The target was the molybdopterin synthase sulfur carrier subunit from Thermodesulfobacteriota.

Target sequence: MEKREGNIKFKLFGTLRLNYRPSEGEIFIAEPITLAQLLKELAKKYAGIQEKLLEEEKLRPGVVILVNGKNVLHLQGLNTEIEPGDTVVIFPPGAGG

Starting nanobody, numbered sequentially along the chain: QVQLQESGGGLVQAGGSLRLSCAASGNISSIGFMGWYRQAPGKEREFVAGIYGDETDYADSVKGRFTISRDNAKNTVYLQMNSLKPEDTAVYYCAAIDTRINRNYWGQGTQVTVSS

Folding the sequences together gives this model.
Amino acid sequence: MEKREGNIKFKLFGTLRLNYRPSEGEIFIAEPITLAQLLKELAKKYAGIQEKLLEEEKLRPGVVILVNGKNVLHLQGLNTEIEPGDTVVIFPPGAGG
Amino acid sequence: QVQLQESGGGLVQAGGSLRLSCAASGNISSIGFMGWYRQAPGKEREFVAGIYGDETDYADSVKGRFTISRDNAKNTVYLQMNSLKPEDTAVYYCAAIDTRINRNYWGQGTQVTVSS
């Protein structure tokens, strides 16, 4: 039987590392969730993080979110399903500029 | 349209080094993220290293051995691969993300083979 529950690993980069500590960690999920739901869970720990990543419930231009290295905008965007064992990496806008 | 041209792959002995290059051309003004991915036979394509502005990230399996860098004047990203292991054998793909129009671009891939 495939596990329905477990941990999601996340990594925050750029200016997120300056504002949020720890900038890496895990979140336990009881079943697969969407990226939108994951961002809500992160917002419970990291005040203001949704405002840095979203505008009008869409990813802000320049935000890059990778699930197991895959760009979510090539998947289902905010509706991308995230499963236990997945790694989510978040780069905010303007990271090197 | 964006074109990615990879080079630098080949056959190398374990412990050796290779440097991969990925030159980007075309409408590249909105390319924010560039990275390297690899796919070994029978496995899924996996993330190796990425660069976005001055920020870099690496897969745990290559951290400390591989270095990603960018030459903005040439619009080229490099992957310096040191202390190569047979487990690094794969087709290596360059990827780029145009964050303004939300497009992914991929190169054709270059084979890296590490012999024991």
């Amino acid at each position: 039987m495939e596990k329905r529950e477990g941990n999601i690993k996340f990594k925050l980069f750029g200016t997120l590392r300056l504002n949020y500590r720890p900038s890496e960690g895990e979140i336990f999920i009881a079943e697969p969730i969407t990226l939108a739901q994951l961002l809500k869970e992160l917002a419970k720990k990291y005040a203001g993080i949704q405002e840095k990543l979203l505008e009008e419930e869409k990813l802000r231009p320049g935000v890059v979110i990778l699930v197991n290295g895959k760009n979510v905008l090539h998947l289902q965007g905010l509706n991308t399903e995230i499963e236990p064992g997945d790694t989510v990496v978040i780069f905010p806008p303007g990271a090197g500029g | 349209q964006v074109q990615l041209q990879e080079s630098g792959g080949g056959l190398v002995q374990a412990g050796g080094s290779l440097r991969l290059s990925c030159a980007a051309s075309g409408n590249i003004s909105s390319i924010g993220f560039m990275g390297w991915y690899r796919q070994a036979p029978g496995k899924e394509r996996e993330f190796v290293a990425g660069i976005y502005g001055d920020e870099t990230d690496y897969a745990d399996s290559v951290k400390g051995r591989f270095t990603i860098s960018r030459d903005n004047a040439k619009n080229t990203v490099y992957l310096q691969m040191n202390s190569l292991k047979p487990e690094d054998t794969a087709v290596y793909y360059c990827a780029a993300i145009d964050t303004r129009i939300n497009r992914n671009y991929w190169g054709q891939g270059t084979q890296v083979t590490v012999s024991s």

Every structure and binding outcome described here was predicted by computation, not measured.

The first step introduced p.Glu55Gln into CDR2 of the starting nanobody, the initial reference. Glu55 lay against the target's Gly14 and hydrogen-bonded to its backbone. With this mutation, the binder was predicted to rank below the reference. No reliable binding pose emerged, suggesting that the negative charge mattered in this setting.

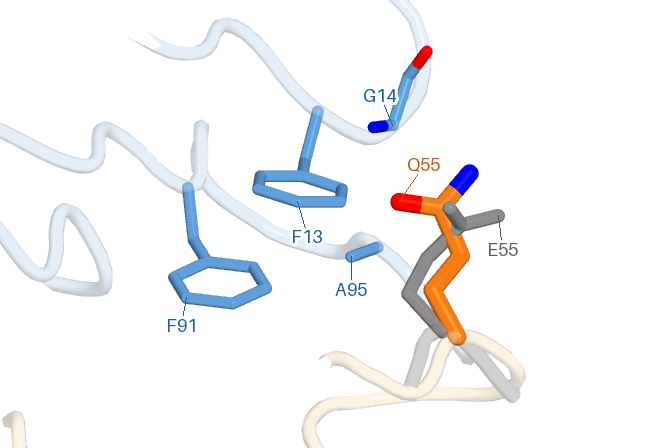
The p.Glu55Gln variant overlaid on the earlier pose, with the old side chain gray, the new one orange, and target residues Phe13, Gly14, Phe91 and Ala95 blue. Throughout, dashed lines are the polar contacts of just the one model drawn; the text counts only contacts that most of the models share.

In CDR1, p.Phe33Trp enlarged a ring that rested on the target's Leu66 and Phe91. Introduced into the reference, it produced a predicted loss in binding. The model could not place the binder with confidence, perhaps because this version of the interface did not accommodate the larger ring.

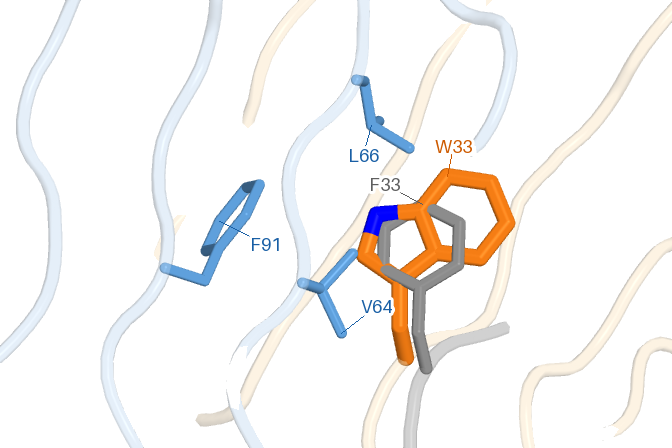
Mutation p.Phe33Trp beside target Val64, Leu66 and Phe91.

In CDR3, p.Asn104Gln lengthened a side chain that hydrogen-bonded to the target's Asn71 and touched His74. Incorporating it left predicted affinity about the same. Gln104 kept the His74 contact but lost the hydrogen bond, apparently at little cost, and the reference stayed unchanged.

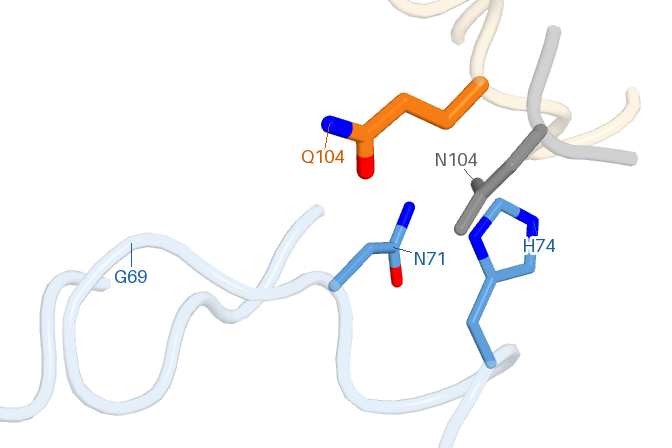
Mutation p.Asn104Gln beside target Gly69, Asn71 and His74.

The next step, p.Asp54Gln, altered a CDR2 residue with no stable target contact. The binder was predicted to rank above the reference and replaced it. Gln54 made no stable contact either, so direct interactions did not explain the gain.

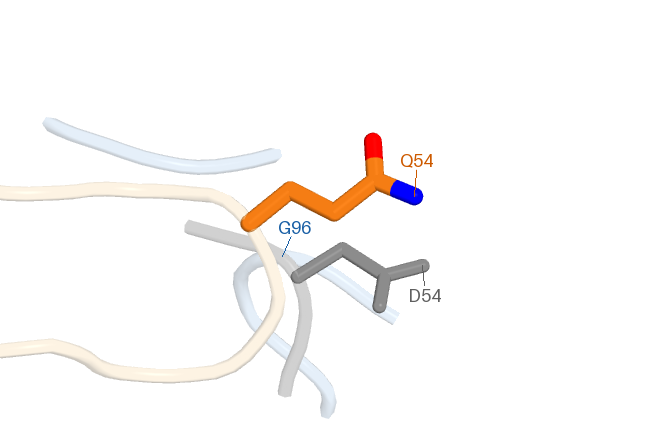
Mutation p.Asp54Gln near target Gly96.

Two CDR2 mutations followed, p.Tyr52Asp and p.Thr56Ala. Tyr52 lay on the target's Val64 and Phe91 and hydrogen-bonded to the Gly62 backbone, while Thr56 grazed Phe13. Together they produced a large predicted loss in binding, with no dependable pose. Putting a small charged group in place of a ring on a hydrophobic surface was a plausible cause, though the two effects were not separated.

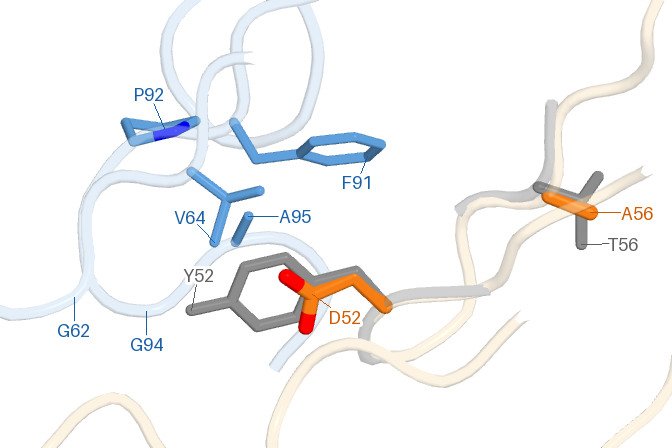
The p.Tyr52Asp and p.Thr56Ala variant overlaid on the earlier pose, near target Gly62, Val64 and Phe91.

Mutation p.Glu55Gln was then tried in the Gln54 reference, where Glu55 touched the target's Phe13, Gly14 and Phe91 and formed a salt bridge with Arg17. Incorporating it sharply reduced predicted affinity, and the pose became uncertain. A neutral amide cannot form that salt bridge, which this reference may have depended on.

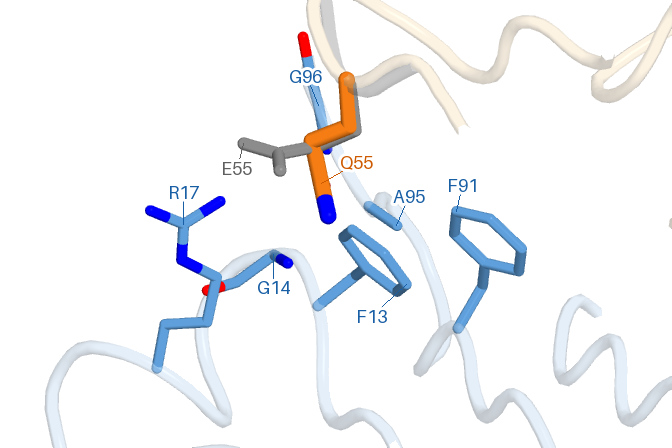
The p.Glu55Gln variant overlaid on the earlier pose, near target Phe13, Gly14, Arg17 and Phe91.

Also in CDR2, p.Asp57Phe replaced a residue that formed a salt bridge with the target's Lys11 and touched Phe13. The binder was predicted to rank below the reference and had no convincing pose. Extra hydrophobic surface probably failed to make up for the lost charge pair.

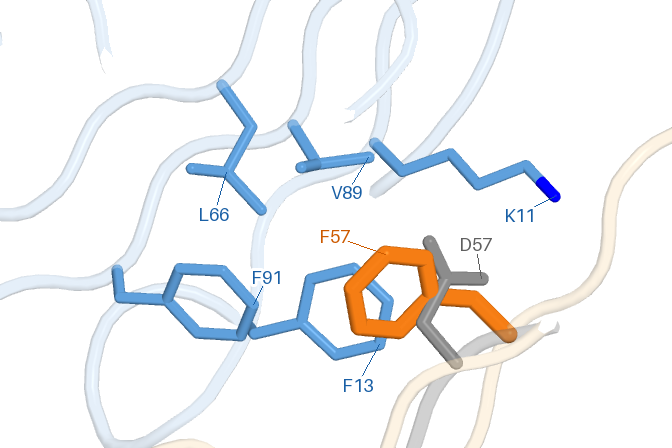
Mutation p.Asp57Phe beside target Lys11, Phe13 and Val89.

The next step combined p.Glu55Gln with p.Thr99His in CDR3. Glu55 still paired with the target's Arg17, while Thr99 only brushed Gly62 and Val64. The pair produced a predicted gain in binding and entered the reference. His99 settled against the target's Val64 and Phe91, and Gln55 touched Phe13 and Arg17 and hydrogen-bonded to the Gly14 backbone. Nearby, the binder's Tyr52 traded Gly62 and Val64 for Phe13. Because p.Glu55Gln alone had been unfavorable in this same reference, the histidine probably made the difference.

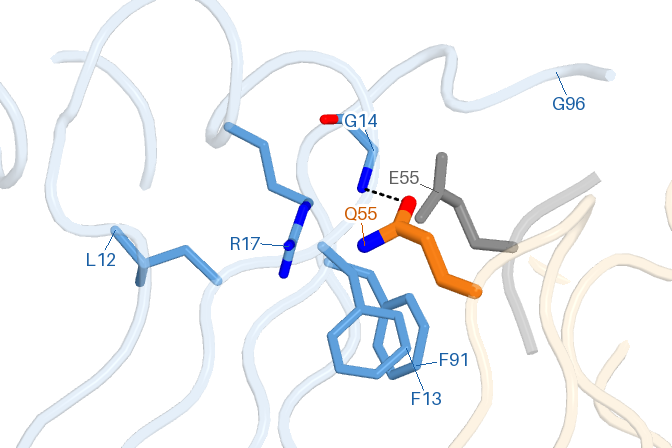
Mutation p.Glu55Gln beside target Phe13, Gly14 and Arg17.

Next came p.Tyr52Asn with p.Asp57Ser. Tyr52 now rested on the target's Phe13 and Phe91, and Asp57 formed a salt bridge with Lys11. Incorporating both greatly reduced predicted affinity and left no trustworthy pose. The small polar replacements removed an aromatic ring and a charge pair at once, and either loss could have been responsible.

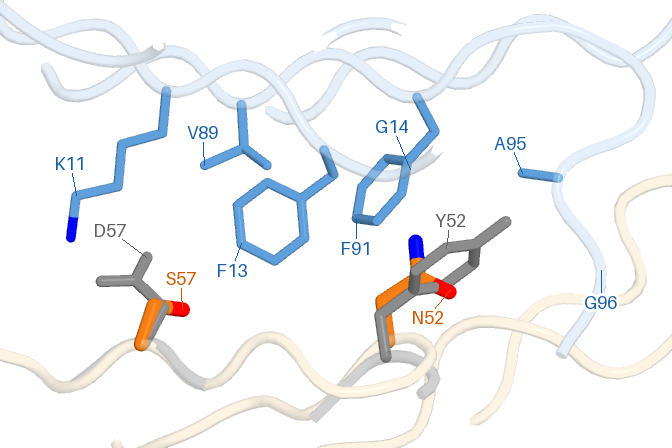
The p.Tyr52Asn and p.Asp57Ser variant overlaid on the earlier pose, near target Lys11, Phe13 and Phe91.

Mutation p.Phe33Trp was revisited with Phe33 still lying on the target's Leu66 and Phe91. The binder was predicted to rank above the reference, and the mutation was kept. Trp33 retained both contacts and reached Phe13, while the binder's Gln55 gained a hydrogen bond to the target's Leu12 backbone. The intervening mutations had presumably rearranged the interface enough to suit a ring that the starting design had not tolerated.

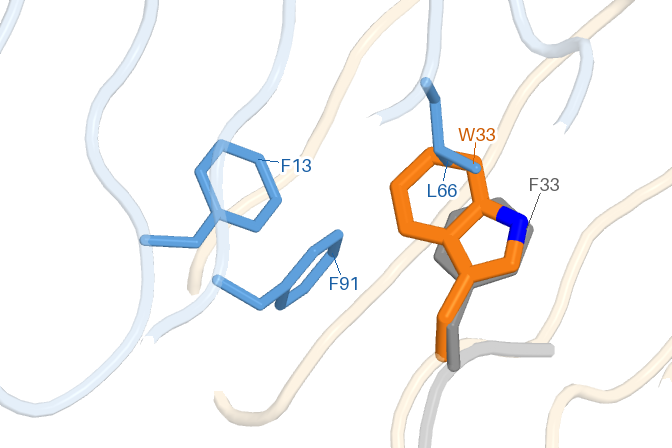
Mutation p.Phe33Trp beside target Phe13, Leu66 and Phe91.

Mutation p.Asn104Asp put a charge on the CDR3 residue that hydrogen-bonded to the target's Asn71 and touched His74. It produced a predicted gain in binding and was carried forward. Asp104 kept the hydrogen bond but lost the His74 contact. A carboxylate may have been a stronger acceptor for Asn71 than an amide of similar size.

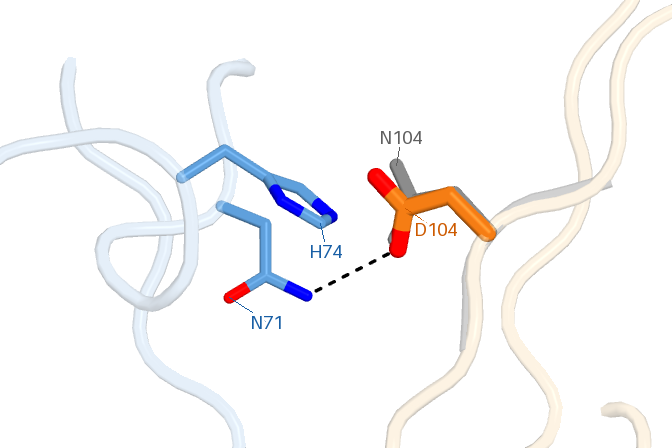
Mutation p.Asn104Asp beside target Asn71 and His74.

The following step paired p.Tyr52Trp with p.Gln55Trp. Tyr52 touched the target's Phe13, Gly14 and Phe91, while Gln55 touched Phe13 and Arg17 and hydrogen-bonded to the Leu12 and Gly14 backbone. Incorporating both markedly reduced predicted affinity. The tryptophans touched the same residues, but both backbone hydrogen bonds disappeared, and the binder's Trp33 lost Phe13. Missing polar contacts and crowding were both plausible causes.

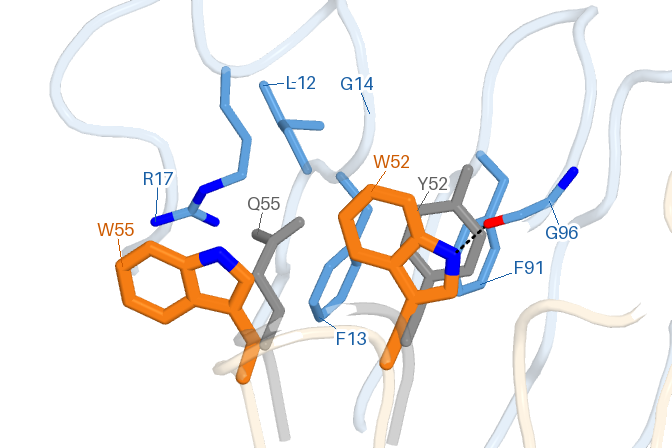
Mutations p.Tyr52Trp and p.Gln55Trp beside target Leu12, Phe13, Gly14, Arg17 and Phe91.

In CDR3, p.Asn102Arg replaced a residue that hydrogen-bonded to the target's Asn71 and Val63 backbone and touched Leu73. The binder was predicted to rank alongside the reference, which was retained. Arg102 lost both bonds but formed one to the target's Arg60 backbone and lay along Gly62, Val64 and Leu73, apparently an even exchange.

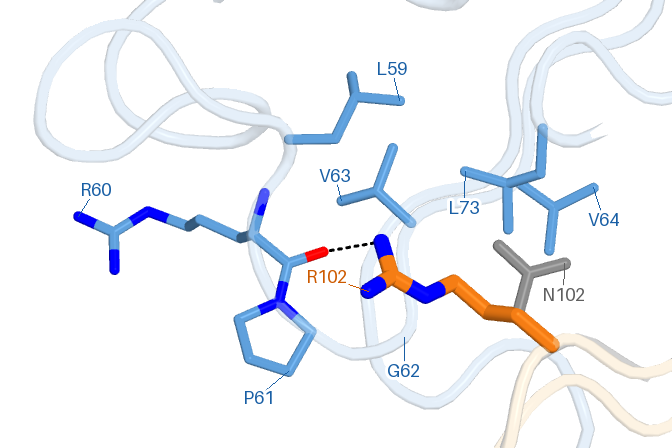
Mutation p.Asn102Arg beside target Arg60, Gly62, Val63, Val64 and Leu73.

Mutation p.Asp104Trp placed a bulky ring where Asp104 hydrogen-bonded to the target's Asn71. It produced a large predicted loss in binding. Trp104 touched the target's Leu66, Asn71 and His74 without that bond, and the framework's Phe47 lost contact with the target's Asn68. The site seemed to prefer a compact polar group to additional contact area.

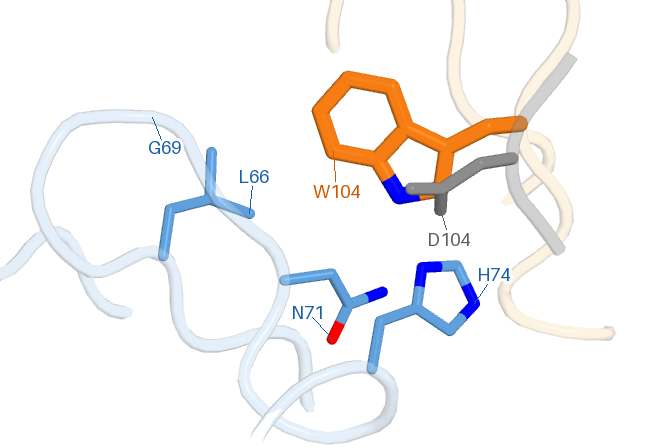
Mutation p.Asp104Trp beside target Leu66, Asn71 and His74.

Mutation p.Tyr52Trp was then tested alone, replacing the ring on the target's Phe13, Gly14 and Phe91. Incorporating it reduced predicted affinity. Trp52 kept those contacts and added Ala95, including a backbone hydrogen bond, so the contacts did not account for the decline. The drop was smaller than with both tryptophans, suggesting that Trp55 had carried a cost of its own.

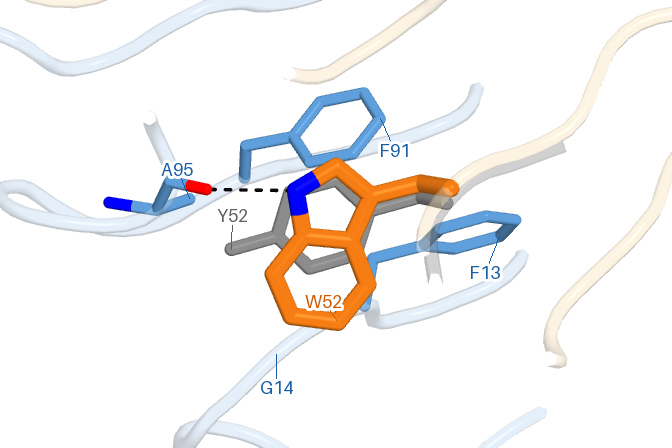
Mutation p.Tyr52Trp beside target Phe13, Gly14, Phe91 and Ala95.

Another CDR2 step combined p.Gln54Asp, which restored the starting residue, with p.Thr56Trp. Gln54 had no stable contact, and Thr56 skimmed the target's Lys11 and Phe13. The binder was predicted to rank above the reference and took its place. Asp54 now formed a salt bridge with the target's Arg17, Trp56 hydrogen-bonded through its backbone to Lys11, and Asp57 reached Val89. Asp54 may have supplied the charge partner that Arg17 had lost at binder position 55, but neither mutation was tested alone here.

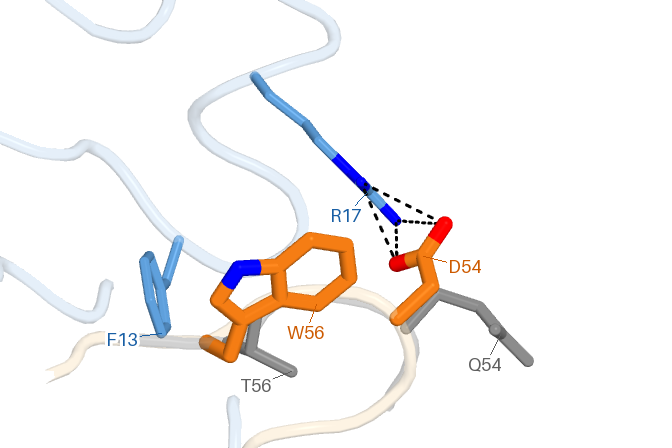
Mutations p.Gln54Asp and p.Thr56Trp beside target Phe13 and Arg17.

Next, p.Ile31Val in CDR1 accompanied p.Asp104Ser. Ile31 made only glancing contact with the target's Gly96, and Asp104 hydrogen-bonded to Asn71. The pair produced a large predicted loss in binding. Val31 had no stable contact, and Ser104 merely grazed the target's His74. Losing the charged Asn71 partner was a likely contributor, although the valine could not be excluded.

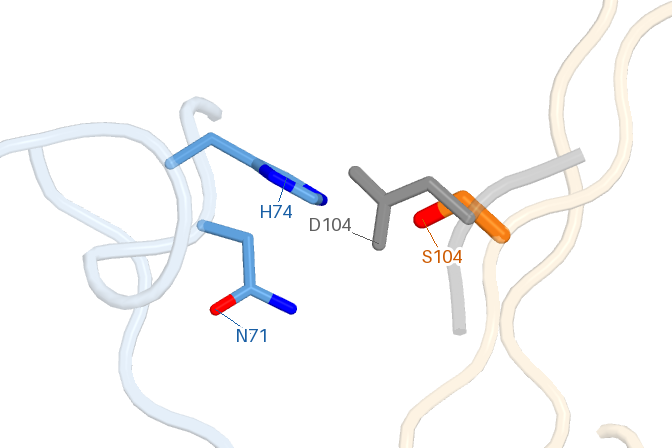
Mutation p.Asp104Ser beside target Asn71 and His74.

Mutation p.Asn102Lys changed the residue that hydrogen-bonded to the target's Val63 backbone and Asn71 and touched Leu73. Incorporating it strongly reduced predicted affinity. Lys102 kept only Leu73, and the binder's Phe47, Trp56 and Asp57 each lost a contact. Unlike arginine, lysine gained nothing in return for the missing bonds, which probably explained why two positive residues fared so differently.

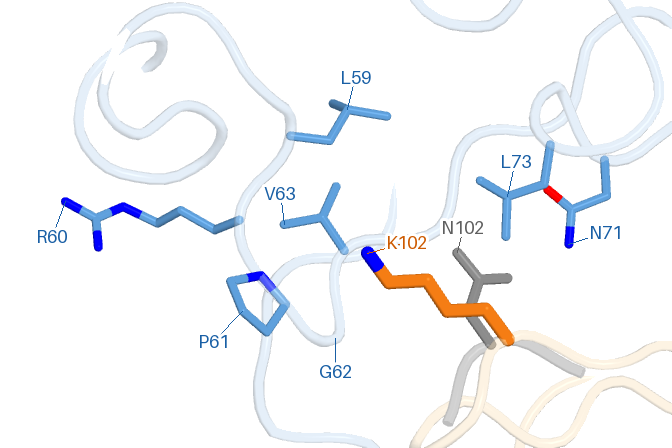
Mutation p.Asn102Lys beside target Val63, Asn71 and Leu73.

Mutation p.His99Thr restored the starting residue where His99 lay against the target's Val64, Phe91, Ala95 and Gly96. The binder was predicted to rank far below the reference. Thr99 reached only Val64. This single reversal supported the inference that the histidine ring, spanning Phe91 and the target's C-terminal tail, was central to the interface.

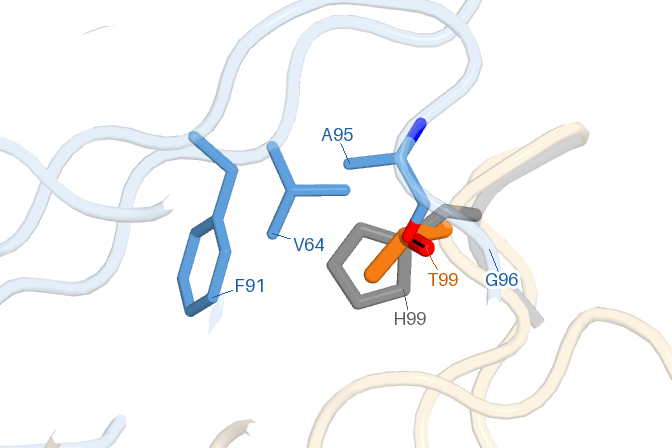
Mutation p.His99Thr beside target Val64, Phe91, Ala95 and Gly96.

The best design overall carried p.Phe33Trp, p.Glu55Gln, p.Thr56Trp, p.Thr99His and p.Asn104Asp, with position 54 back at aspartate. It was predicted to bind far better than the starting nanobody, with a confidently modelled interface.

Final nanobody sequence: QVQLQESGGGLVQAGGSLRLSCAASGNISSIGWMGWYRQAPGKEREFVAGIYGDQWDYADSVKGRFTISRDNAKNTVYLQMNSLKPEDTAVYYCAAIDHRINRDYWGQGTQVTVSS

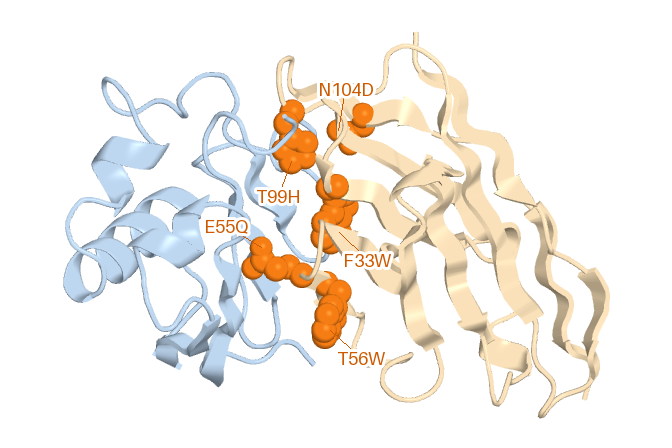
The final complex, with the target pale blue, the binder pale orange, and side chains that differ from the start shown as orange spheres.

For this target, the predictions favored rings over the hydrophobic surface formed by Phe13, Val64, Leu66 and Phe91, supplied by the binder's Trp33, Tyr52 and His99. Around that core, they favored aspartates at binder positions 54 and 57, facing the target's Arg17 and Lys11. Between them, Gln55 bonded to the target's Leu12 and Gly14 backbone, and Trp56 to Lys11, though the value of the Trp56 ring itself remained unresolved. At the target's Asn71, they favored compact hydrogen-bonding partners, the binder's Asn102 and Asp104, with arginine a comparable alternative at 102. The framework's Tyr37 and Phe47 met the target's Gly69 but were never varied.

The predictions disfavored tryptophan at binder positions 52 and 104, phenylalanine at 57, lysine at 102 and a return to threonine at 99. Paired mutations that put small polar residues at 52, serine at 57 or 104, or tryptophan at 55 also fared poorly. These preferences depended on context: Gln55 was favored only alongside His99, and Trp33 only after the surrounding loops had changed.